Student: This site on the DUF2993 domain-containing protein is largely hydrophobic, rich in leucine, isoleucine and tryptophan. How does a helical minibinder cover such greasy side chains without crowding them or burying a charge?

The target is: MSGPALGVISQAIKLWLKSICSQLQHLDLKLQGSLWRLLQGHLAGATVRARGVVFQDLALEQVELSSEPIDLDVGALLKGQPLQLRQSFSVRGWVQFSESGLTGCLQSPALAEFRAELSDVLLCGQPLQHLEIQADKVLLHCALAAPVPCQCVLENGKLSLRDQEKTLVVPMDPAITLEQLELQAAQLTLRGQSVVSPEAAA

The starting binder is: NREEARERFDEILERVAEQASPRIRALVKRFLEEVKKNKKGSGGIFSSIFRQALEIISIFLQLLLQFLRDEGFSLEEIQELFEE

The predicted pose of the binder on its target:
């Protein structure tokens, strides 16, 4: 019951993840540990590997995530209460975007305010048409005669787009700290970590 | 595909709810309500997806605990199984 029972839980989570993605070409989810340890409130870790992911207009070529051990308050569960985190834990890994994936992200409704700021600050008020990755630079294409070259820079755990005079910080989940950035082979790879914290009681 | 995965997931939750105690049915209801809210703001996308996964884990752990009670384990015996 121990090994197959974790497999059932992981399969249920996989089905849920597939149900919320518009596309998902490959998904490998593993919950590490034993059912016995999980019932004591300890999950040794979780790993996710995915390819060809489209989720809420976010298009990712590849994703790889691994967690630290996760401590859960199972005592509350024995009392019929919801399962909660006992303490914070980190998830570390990387994601990879293509040019078209990045363009799609920037055009999404979730980034409408950033897109307007990008237009005003870097594109002379012109709307972005698409993004191109050329060597170690990002070229922003719009109705202007020439595309606008920008550098992707990593400062204080955050991603920014910079030209010679102006810097524009890309909005991100504040729990994410970026550690490395690489532009290679017309792809952007971001490596970092995110902290998942206990939720305050409602 | 996405539609097929959602149908299978919903079928699993319905079977769990049909065979389950009021506690487990409440957990399933809460999960469906959280999904409908499409929560934004406080935790971002990672936090939201993790919360959904945690609720799924809660549902299945409660189902296991109910199975142990149905097999005649007392609360003390269940607690002893998890101590070393």
């Amino acid at each position: 019951m121990s090994g197959p029972a974790l497999g059932v839980i992981s399969q249920a989570i996989k089905l849920w993840l597939k149900s919320i993605c518009s596309q998902l070409q490959h998904l490998d989810l593993k919950l590490q540990g034993s059912l016995w340890r999980l019932l004591q409130g300890h999950l040794a870790g979780a790993t996710v590997r995915a390819r060809g992911v489209v989720f809420q207009d976010l298009a990712l070529e590849q994703v790889e995530l691994s967690s630290e051990p996760i401590d859960l308050d199972v005592g509350a569960l024995l009392k019929g209460q919801p399962l909660q985190l006992r303490q914070s834990f980190s998830v570390r890994g990387w994601v990879q975007f293509s040019e078209s994936g990045l363009t799609g992200c920037l055009q999404s409704p979730a980034l409408a305010e950033f897109r307007a700021e990008l237009s005003d600050v870097l594109l002379c008020g012109q709307p972005l048409q698409h993004l191109e990755i050329q060597a170690d630079k990002v070229l922003l294409h719009c109705a202007l005669a020439a595309p606008v070259p920008c550098q992707c820079v990593l400062e204080n755990g955050k991603l920014s787009l910079r030209d010679q005079e102006k810097t524009l910080v890309v909005p991100m989940d504040p729990a994410i700290t970026l550690e490395q950035l690489e532009l290679q082979a017309a792809q952007l790879t971001l490596r970092g970590q995110s902290v998942v914290s206990p939720e305050a009681a409602a | 595909n996405r539609e097929e995965a959602r149908e299978r997931f919903d079928e699993i939750l319905e079977r769990v709810a049909e065979q389950a105690s009021p506690r487990i049915r409440a957990l399933v209801k809460r999960f469906l309500e959280e999904v409908k809210k499409n929560k934004k703001g406080s935790g971002g996308i990672f936090s939201s997806i993790f919360r959904q996964a945690l609720e799924i884990i809660s549902i299945f752990l409660q189902l296991l605990l109910q199975f142990l009670r149905d097999e005649g384990f007392s609360l003390e015996e269940i607690q002893e199984l998890f101590e070393e």

Tutor: Each trial tests binder mutations against the best design so far. Structures and binding effects alike are computed, with nothing measured.

Student: Rate Gly43Arg as a modification to the binder.

Tutor: Highly beneficial, the prediction says, so it stays. This loop position only grazes target Asp173, before and after. Binder Val28 gains target Ser19 while binder Ile49 loses target Phe55, which hardly explains so large a gain.

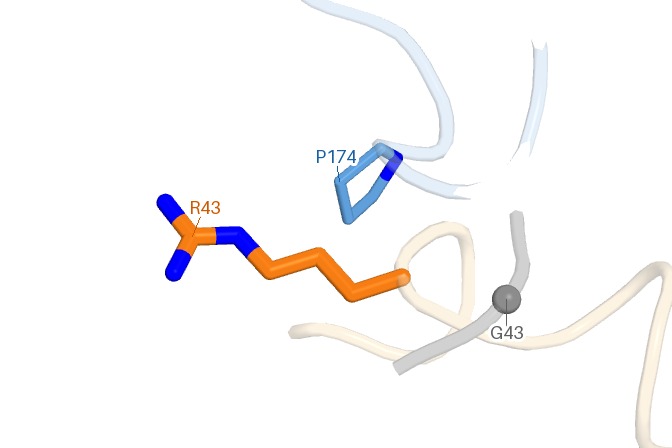
Gly43Arg near target Pro174, with the old binder laid onto the new pose, the old side chain gray, the new one orange and the target's residues blue. The close-ups each come from a single predicted structure, whose polar contacts are dashed; the text follows the consensus of the predictions, so the two can differ.

Student: Leu61Asp: keep or toss?

Tutor: Toss; predicted binding worsens sharply. In helix 2, leucine lies against target Leu38 and Leu77. Aspartate meets target Leu38 and Leu39 in a shifted pose, probably paying heavily to put a charge among leucines.

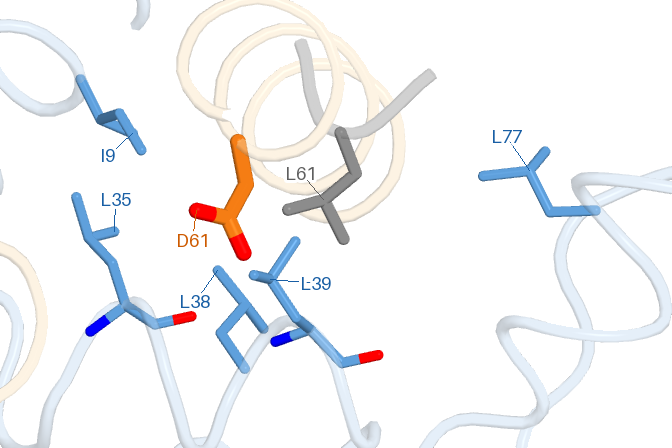
Leu61Asp with target Leu38, Leu39 and Leu77.

Student: What would you expect from Phe31Tyr?

Tutor: Expect much weaker binding. This helix 1 phenylalanine touches target Trp16, Ile20 and Phe55. Tyrosine hydrogen-bonds to Trp16 but loses the other two as the pose moves, suggesting that the bond cannot repay the lost packing.

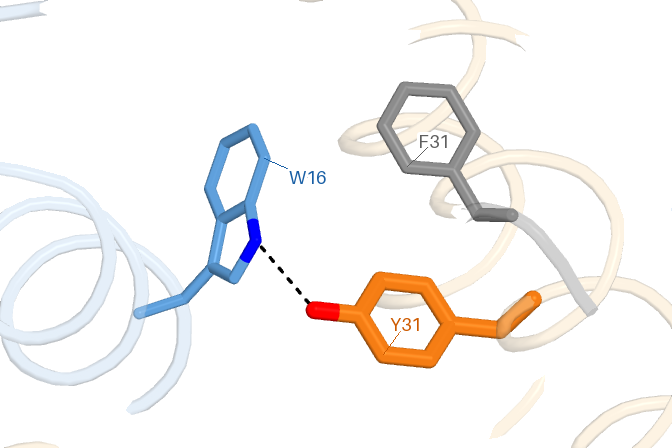
Phe31Tyr with target Trp16, the old binder laid onto the new pose.

Student: Is Phe60Met favourable or unfavourable?

Tutor: Strongly unfavourable, as modelled. The helix 2 ring rests on target Val8 and Ile9. With methionine, the binder cannot be placed reliably, so a need for the rigid ring is only an inference.

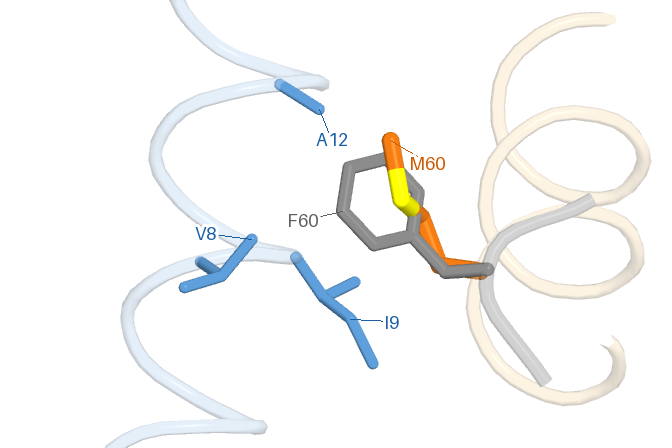
Phe60Met with target Val8, Ile9 and Ala12.

Student: Is binding lost with Leu61Phe?

Tutor: Yes, predicted binding declines. Phenylalanine keeps target Leu38 and Leu77 and adds Ile9, Leu35 and Leu39, but binder Leu64 loses target Leu35. The ring touches more, yet may crowd its neighbours.

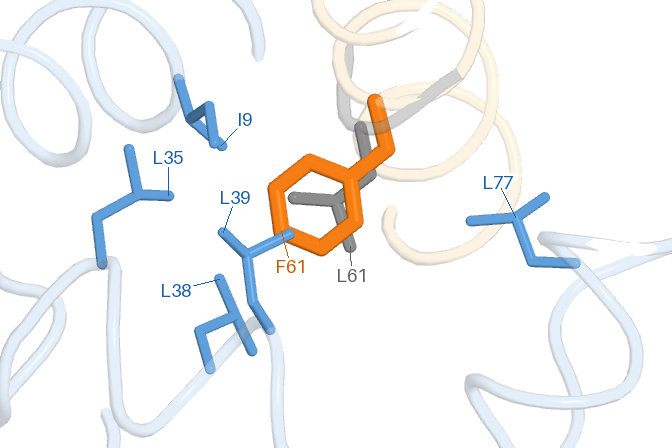
Leu61Phe with target Ile9, Leu35, Leu38, Leu39 and Leu77.

Student: How do you rate Ala53Val?

Tutor: Very harmful, by prediction. Alanine in helix 2 sits against target Ile13. Valine yields no trustworthy arrangement of the complex, so contacts cannot tell us why.

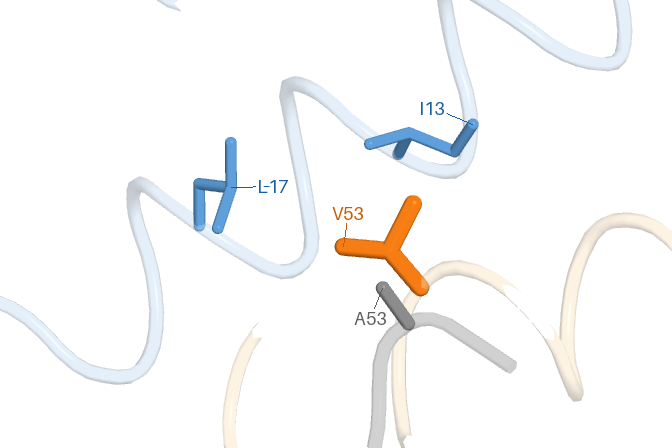
Ala53Val with target Ile13 and Leu17.

Student: Keep or toss Leu61Val?

Tutor: Keep; predicted binding improves. Valine holds target Leu38 and trades Leu77 for Leu39. Binder Phe46, Phe50 and Leu54 gain hydrophobic partners, though binder Ile57 and Ser58 leave target Leu83. Given aspartate and phenylalanine here, the position seems to suit a compact, nonpolar side chain.

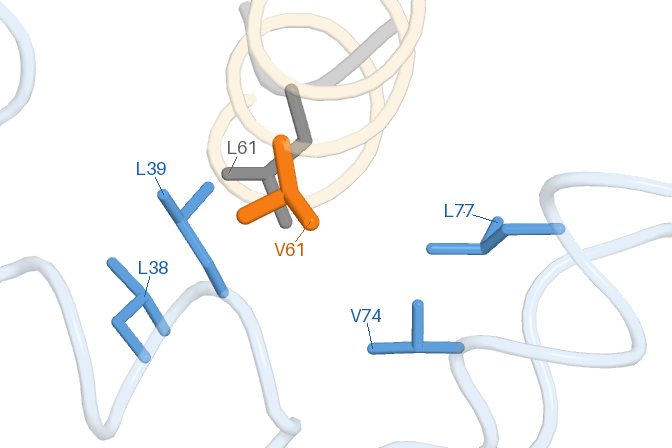
Leu61Val with target Leu38, Leu39, Val74 and Leu77.

Student: What should I expect from Val28Ala + Ser42Arg + Ala53Ile?

Tutor: Expect stronger binding; all three carry forward. Shrinking binder residue 28 in helix 1 loosens its contact with target Trp16, which binder Ile24 now reaches. Loop residue 42 goes from brushing target Asp173 to lying against Gln56, and residue 53 firms up a marginal contact with target Ile13. No single mutation earns the credit, but isoleucine's presence cautions against blaming size alone for the Ala53Val result.

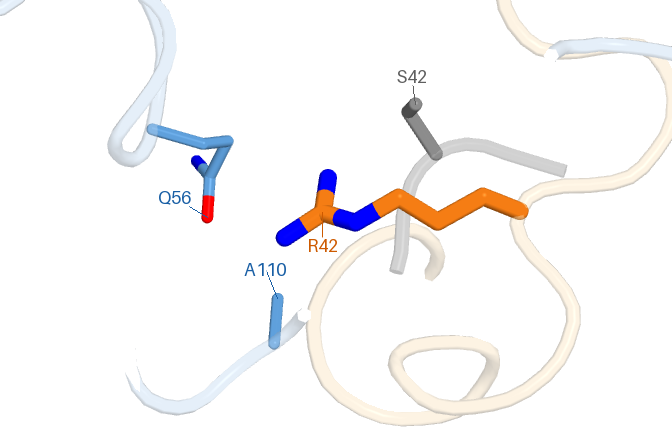
Ser42Arg with target Gln56 and Ala110.

Student: State whether Ile24Lys + Ile57Leu + Phe82Tyr is favourable or unfavourable.

Tutor: Very unfavourable, in the prediction. Binder residue 24 swaps target Trp16 for Ala12, residue 57 in helix 2 swaps target Ile13 for Ile9, and residue 82 in helix 3 loses target Trp36. Less cover on both tryptophans may matter, but the mutations cannot be separated.

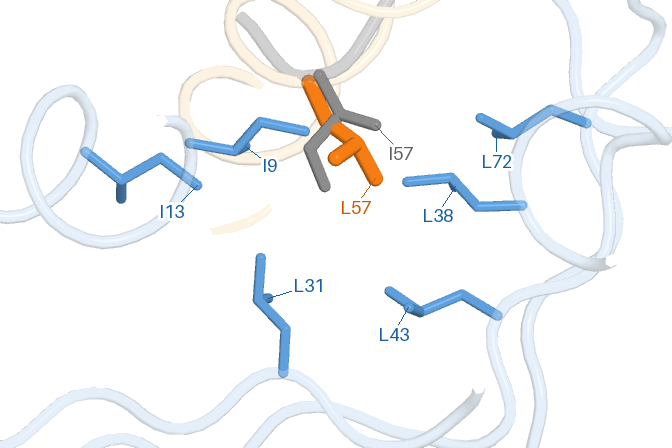
Ile57Leu with target Ile9, Ile13 and Leu38.

Student: Is binding lost with Arg43Ile + Glu55Ser + Leu65Glu?

Tutor: No, predicted binding is preserved, though the set is not adopted. Where arginine skimmed target Asp173, isoleucine meets target Cys105 and Leu111, with backbone hydrogen bonds to Pro171 and Asp173. In helix 2, residue 55 still grazes target Leu83, and residue 65 keeps target Leu39 and Leu78. A charge beside those leucines might offset the loop's gains.

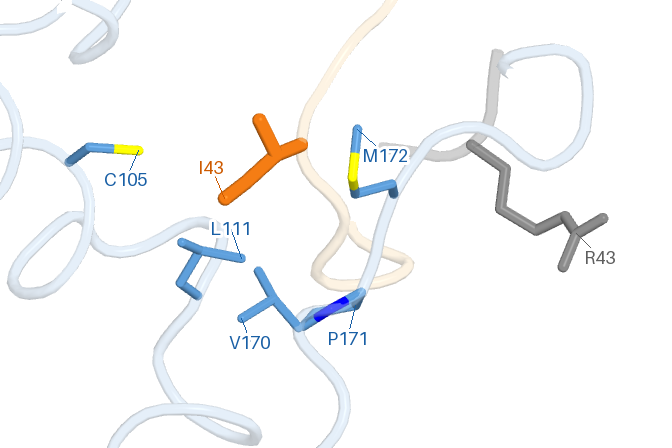
Arg43Ile with target Cys105, Leu111 and Pro171, the old binder laid onto the new pose.

Student: Rate Ala20Met.

Tutor: Beneficial, as computed, and it is kept. Alanine in helix 1 has no consistent partner, whereas the longer methionine reaches target Ala12. Binder Leu13, Ala17 and Ile24 also gain target Pro4, Val8 and Ala12, respectively. This nonpolar strip plausibly outweighs losses in helix 2, including binder Arg51's hydrogen bond to the target backbone at Ser197.

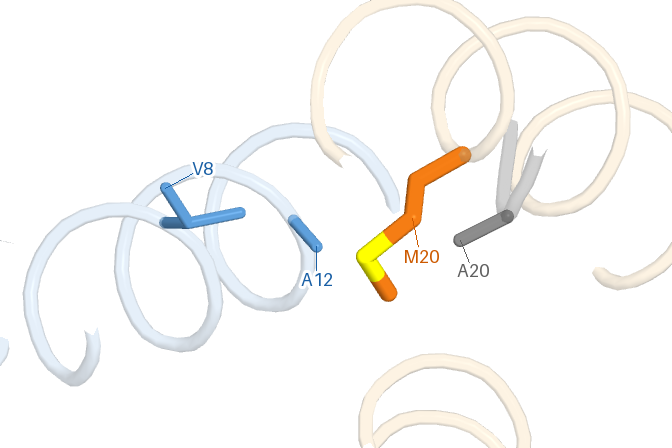
Ala20Met with target Val8 and Ala12.

Student: Ser47Gly: keep or toss, binding-wise?

Tutor: Either; predicted binding is about the same, so serine stays. Neither residue makes lasting contact with the target from this helix 2 position.

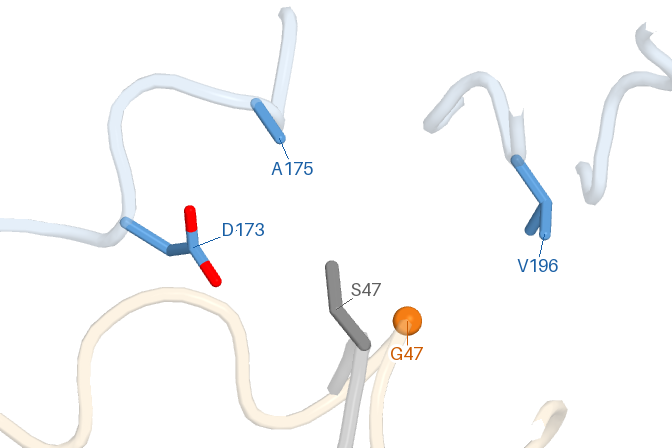
Ser47Gly with target Asp173, Ala175 and Val196.

Student: What would you expect if Leu75Ile were applied?

Tutor: Expect roughly unchanged binding. In helix 3, isoleucine reaches target Trp36 where leucine has no regular partner, but binder Phe46 loses target Val91. Leucine remains.

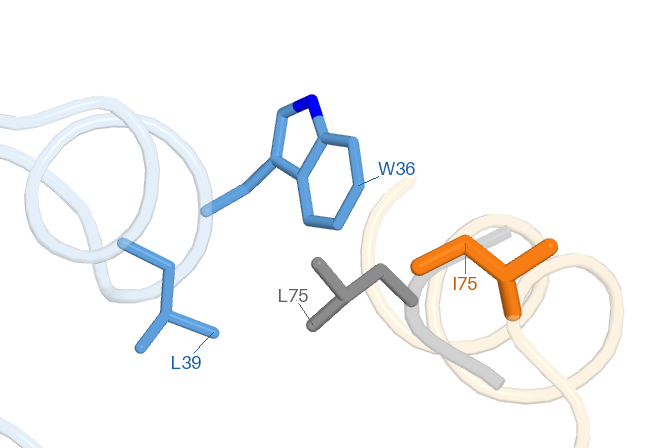
Leu75Ile with target Trp36 and Leu39.

Student: Is Ile49Val favourable or unfavourable?

Tutor: Neither; it looks neutral in the prediction, and isoleucine stays. Both helix 2 side chains lean on target Trp16, so the extra carbon appears dispensable.

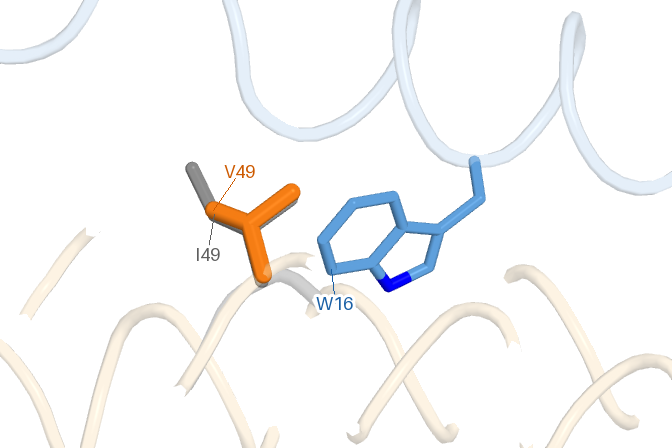
Ile49Val with target Trp16.

Student: Is binding lost with Ser47Gly + Ser58Thr + Glu84Gln?

Tutor: No, modelled binding holds level, and none is carried forward. Threonine in helix 2 touches target Leu77 and Leu83 just as serine does. Binder residue 47 and the terminal residue 84 find no steady partner either way.

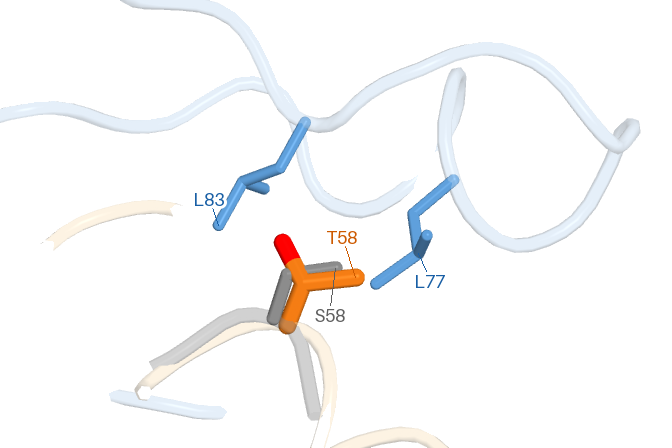
Ser58Thr with target Leu77 and Leu83.

Student: How would you rate Asp10Tyr?

Tutor: Neutral, by prediction, so aspartate stays. Tyrosine brings an unengaged helix 1 position against target Met1 and Pro4. That chain end may be too mobile to reward the contact.

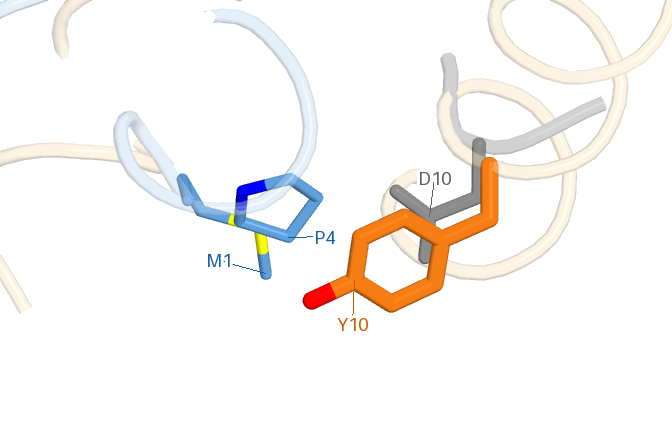
Asp10Tyr with target Met1 and Pro4.

Student: Gln52Asn: keep or toss?

Tutor: Either; computed binding hardly moves, and glutamine remains. The shorter amide in helix 2 still lies against target Trp16, apparently doing the same job.

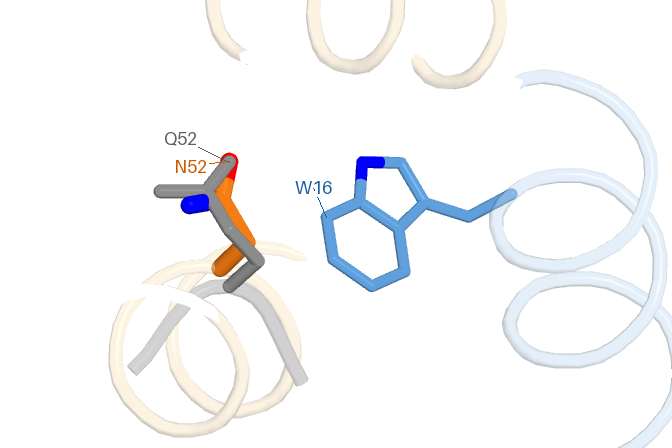
Gln52Asn with target Trp16.

Student: What would you expect from Phe46Ile + Phe50Val + Phe82Ala?

Tutor: Expect stronger binding, so these are kept. In helix 2, residue 46 retains its backbone hydrogen bond to target Asp173, while its packing moves from target Val91, Ser194 and Val196 to Asp173 and Ile176. Binder residue 50 keeps target Phe89 and Val196. Binder residue 82, by now without a steady contact, meets target Leu35 and Trp36 as alanine. Binder Ser47 and Arg51 gain target Ala200 and Ala201, though Arg51 loses its salt bridge to target Glu199. Smaller side chains may let the helices settle closer, but the credit belongs to the set.

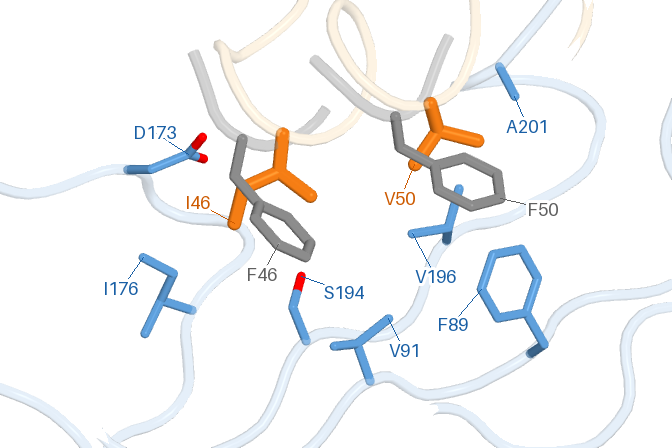
Phe46Ile + Phe50Val with target Phe89, Asp173, Ile176 and Val196.

Student: Which design is best overall?

Tutor: The one carrying Ala20Met + Val28Ala + Ser42Arg + Gly43Arg + Phe46Ile + Phe50Val + Ala53Ile + Leu61Val + Phe82Ala. It is predicted to bind far better than the start, with a confidently modelled interface.

Its sequence is: NREEARERFDEILERVAEQMSPRIRALAKRFLEEVKKNKKGRRGIISSIVRQILEIISIFVQLLLQFLRDEGFSLEEIQELAEE

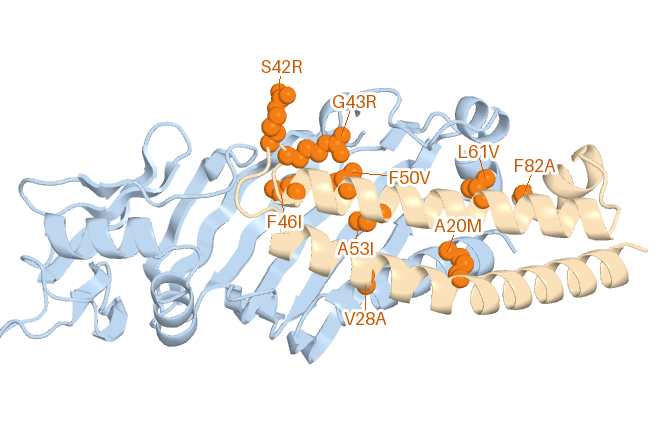
The final complex, with the target pale blue, the binder pale orange and side chains that differ from the start as orange spheres.

Student: What does this target want from a binder?

Tutor: The predictions favour a broad nonpolar face with carefully sized side chains. Binder helix 2 carries much of it: Ile46 and Val50 on the target's Ile176, Phe89 and Val196 patch, Ile53 and Ile56 on target Ile13, an aromatic Phe60 over target Val8 and Ile9, and a compact Val61 among target leucines. Helix 1 adds a long Met20 against target Ala12, and Phe31 across target Trp16, Ile20 and Phe55, while helix 3 covers target Trp36. Arginine is favoured over glycine at binder position 43, for unclear reasons, and the choices at 28, 42, 46, 50, 53 and 82 are supported only in combination.

On the binder, the predictions argue against aspartate or a bulky ring at 61, a hydroxyl on the ring at 31, methionine at 60, valine alone at 53, and Ile24Lys + Ile57Leu + Phe82Tyr together. Extra contacts at the edges, as at binder positions 10 and 75, bring no clear predicted gain.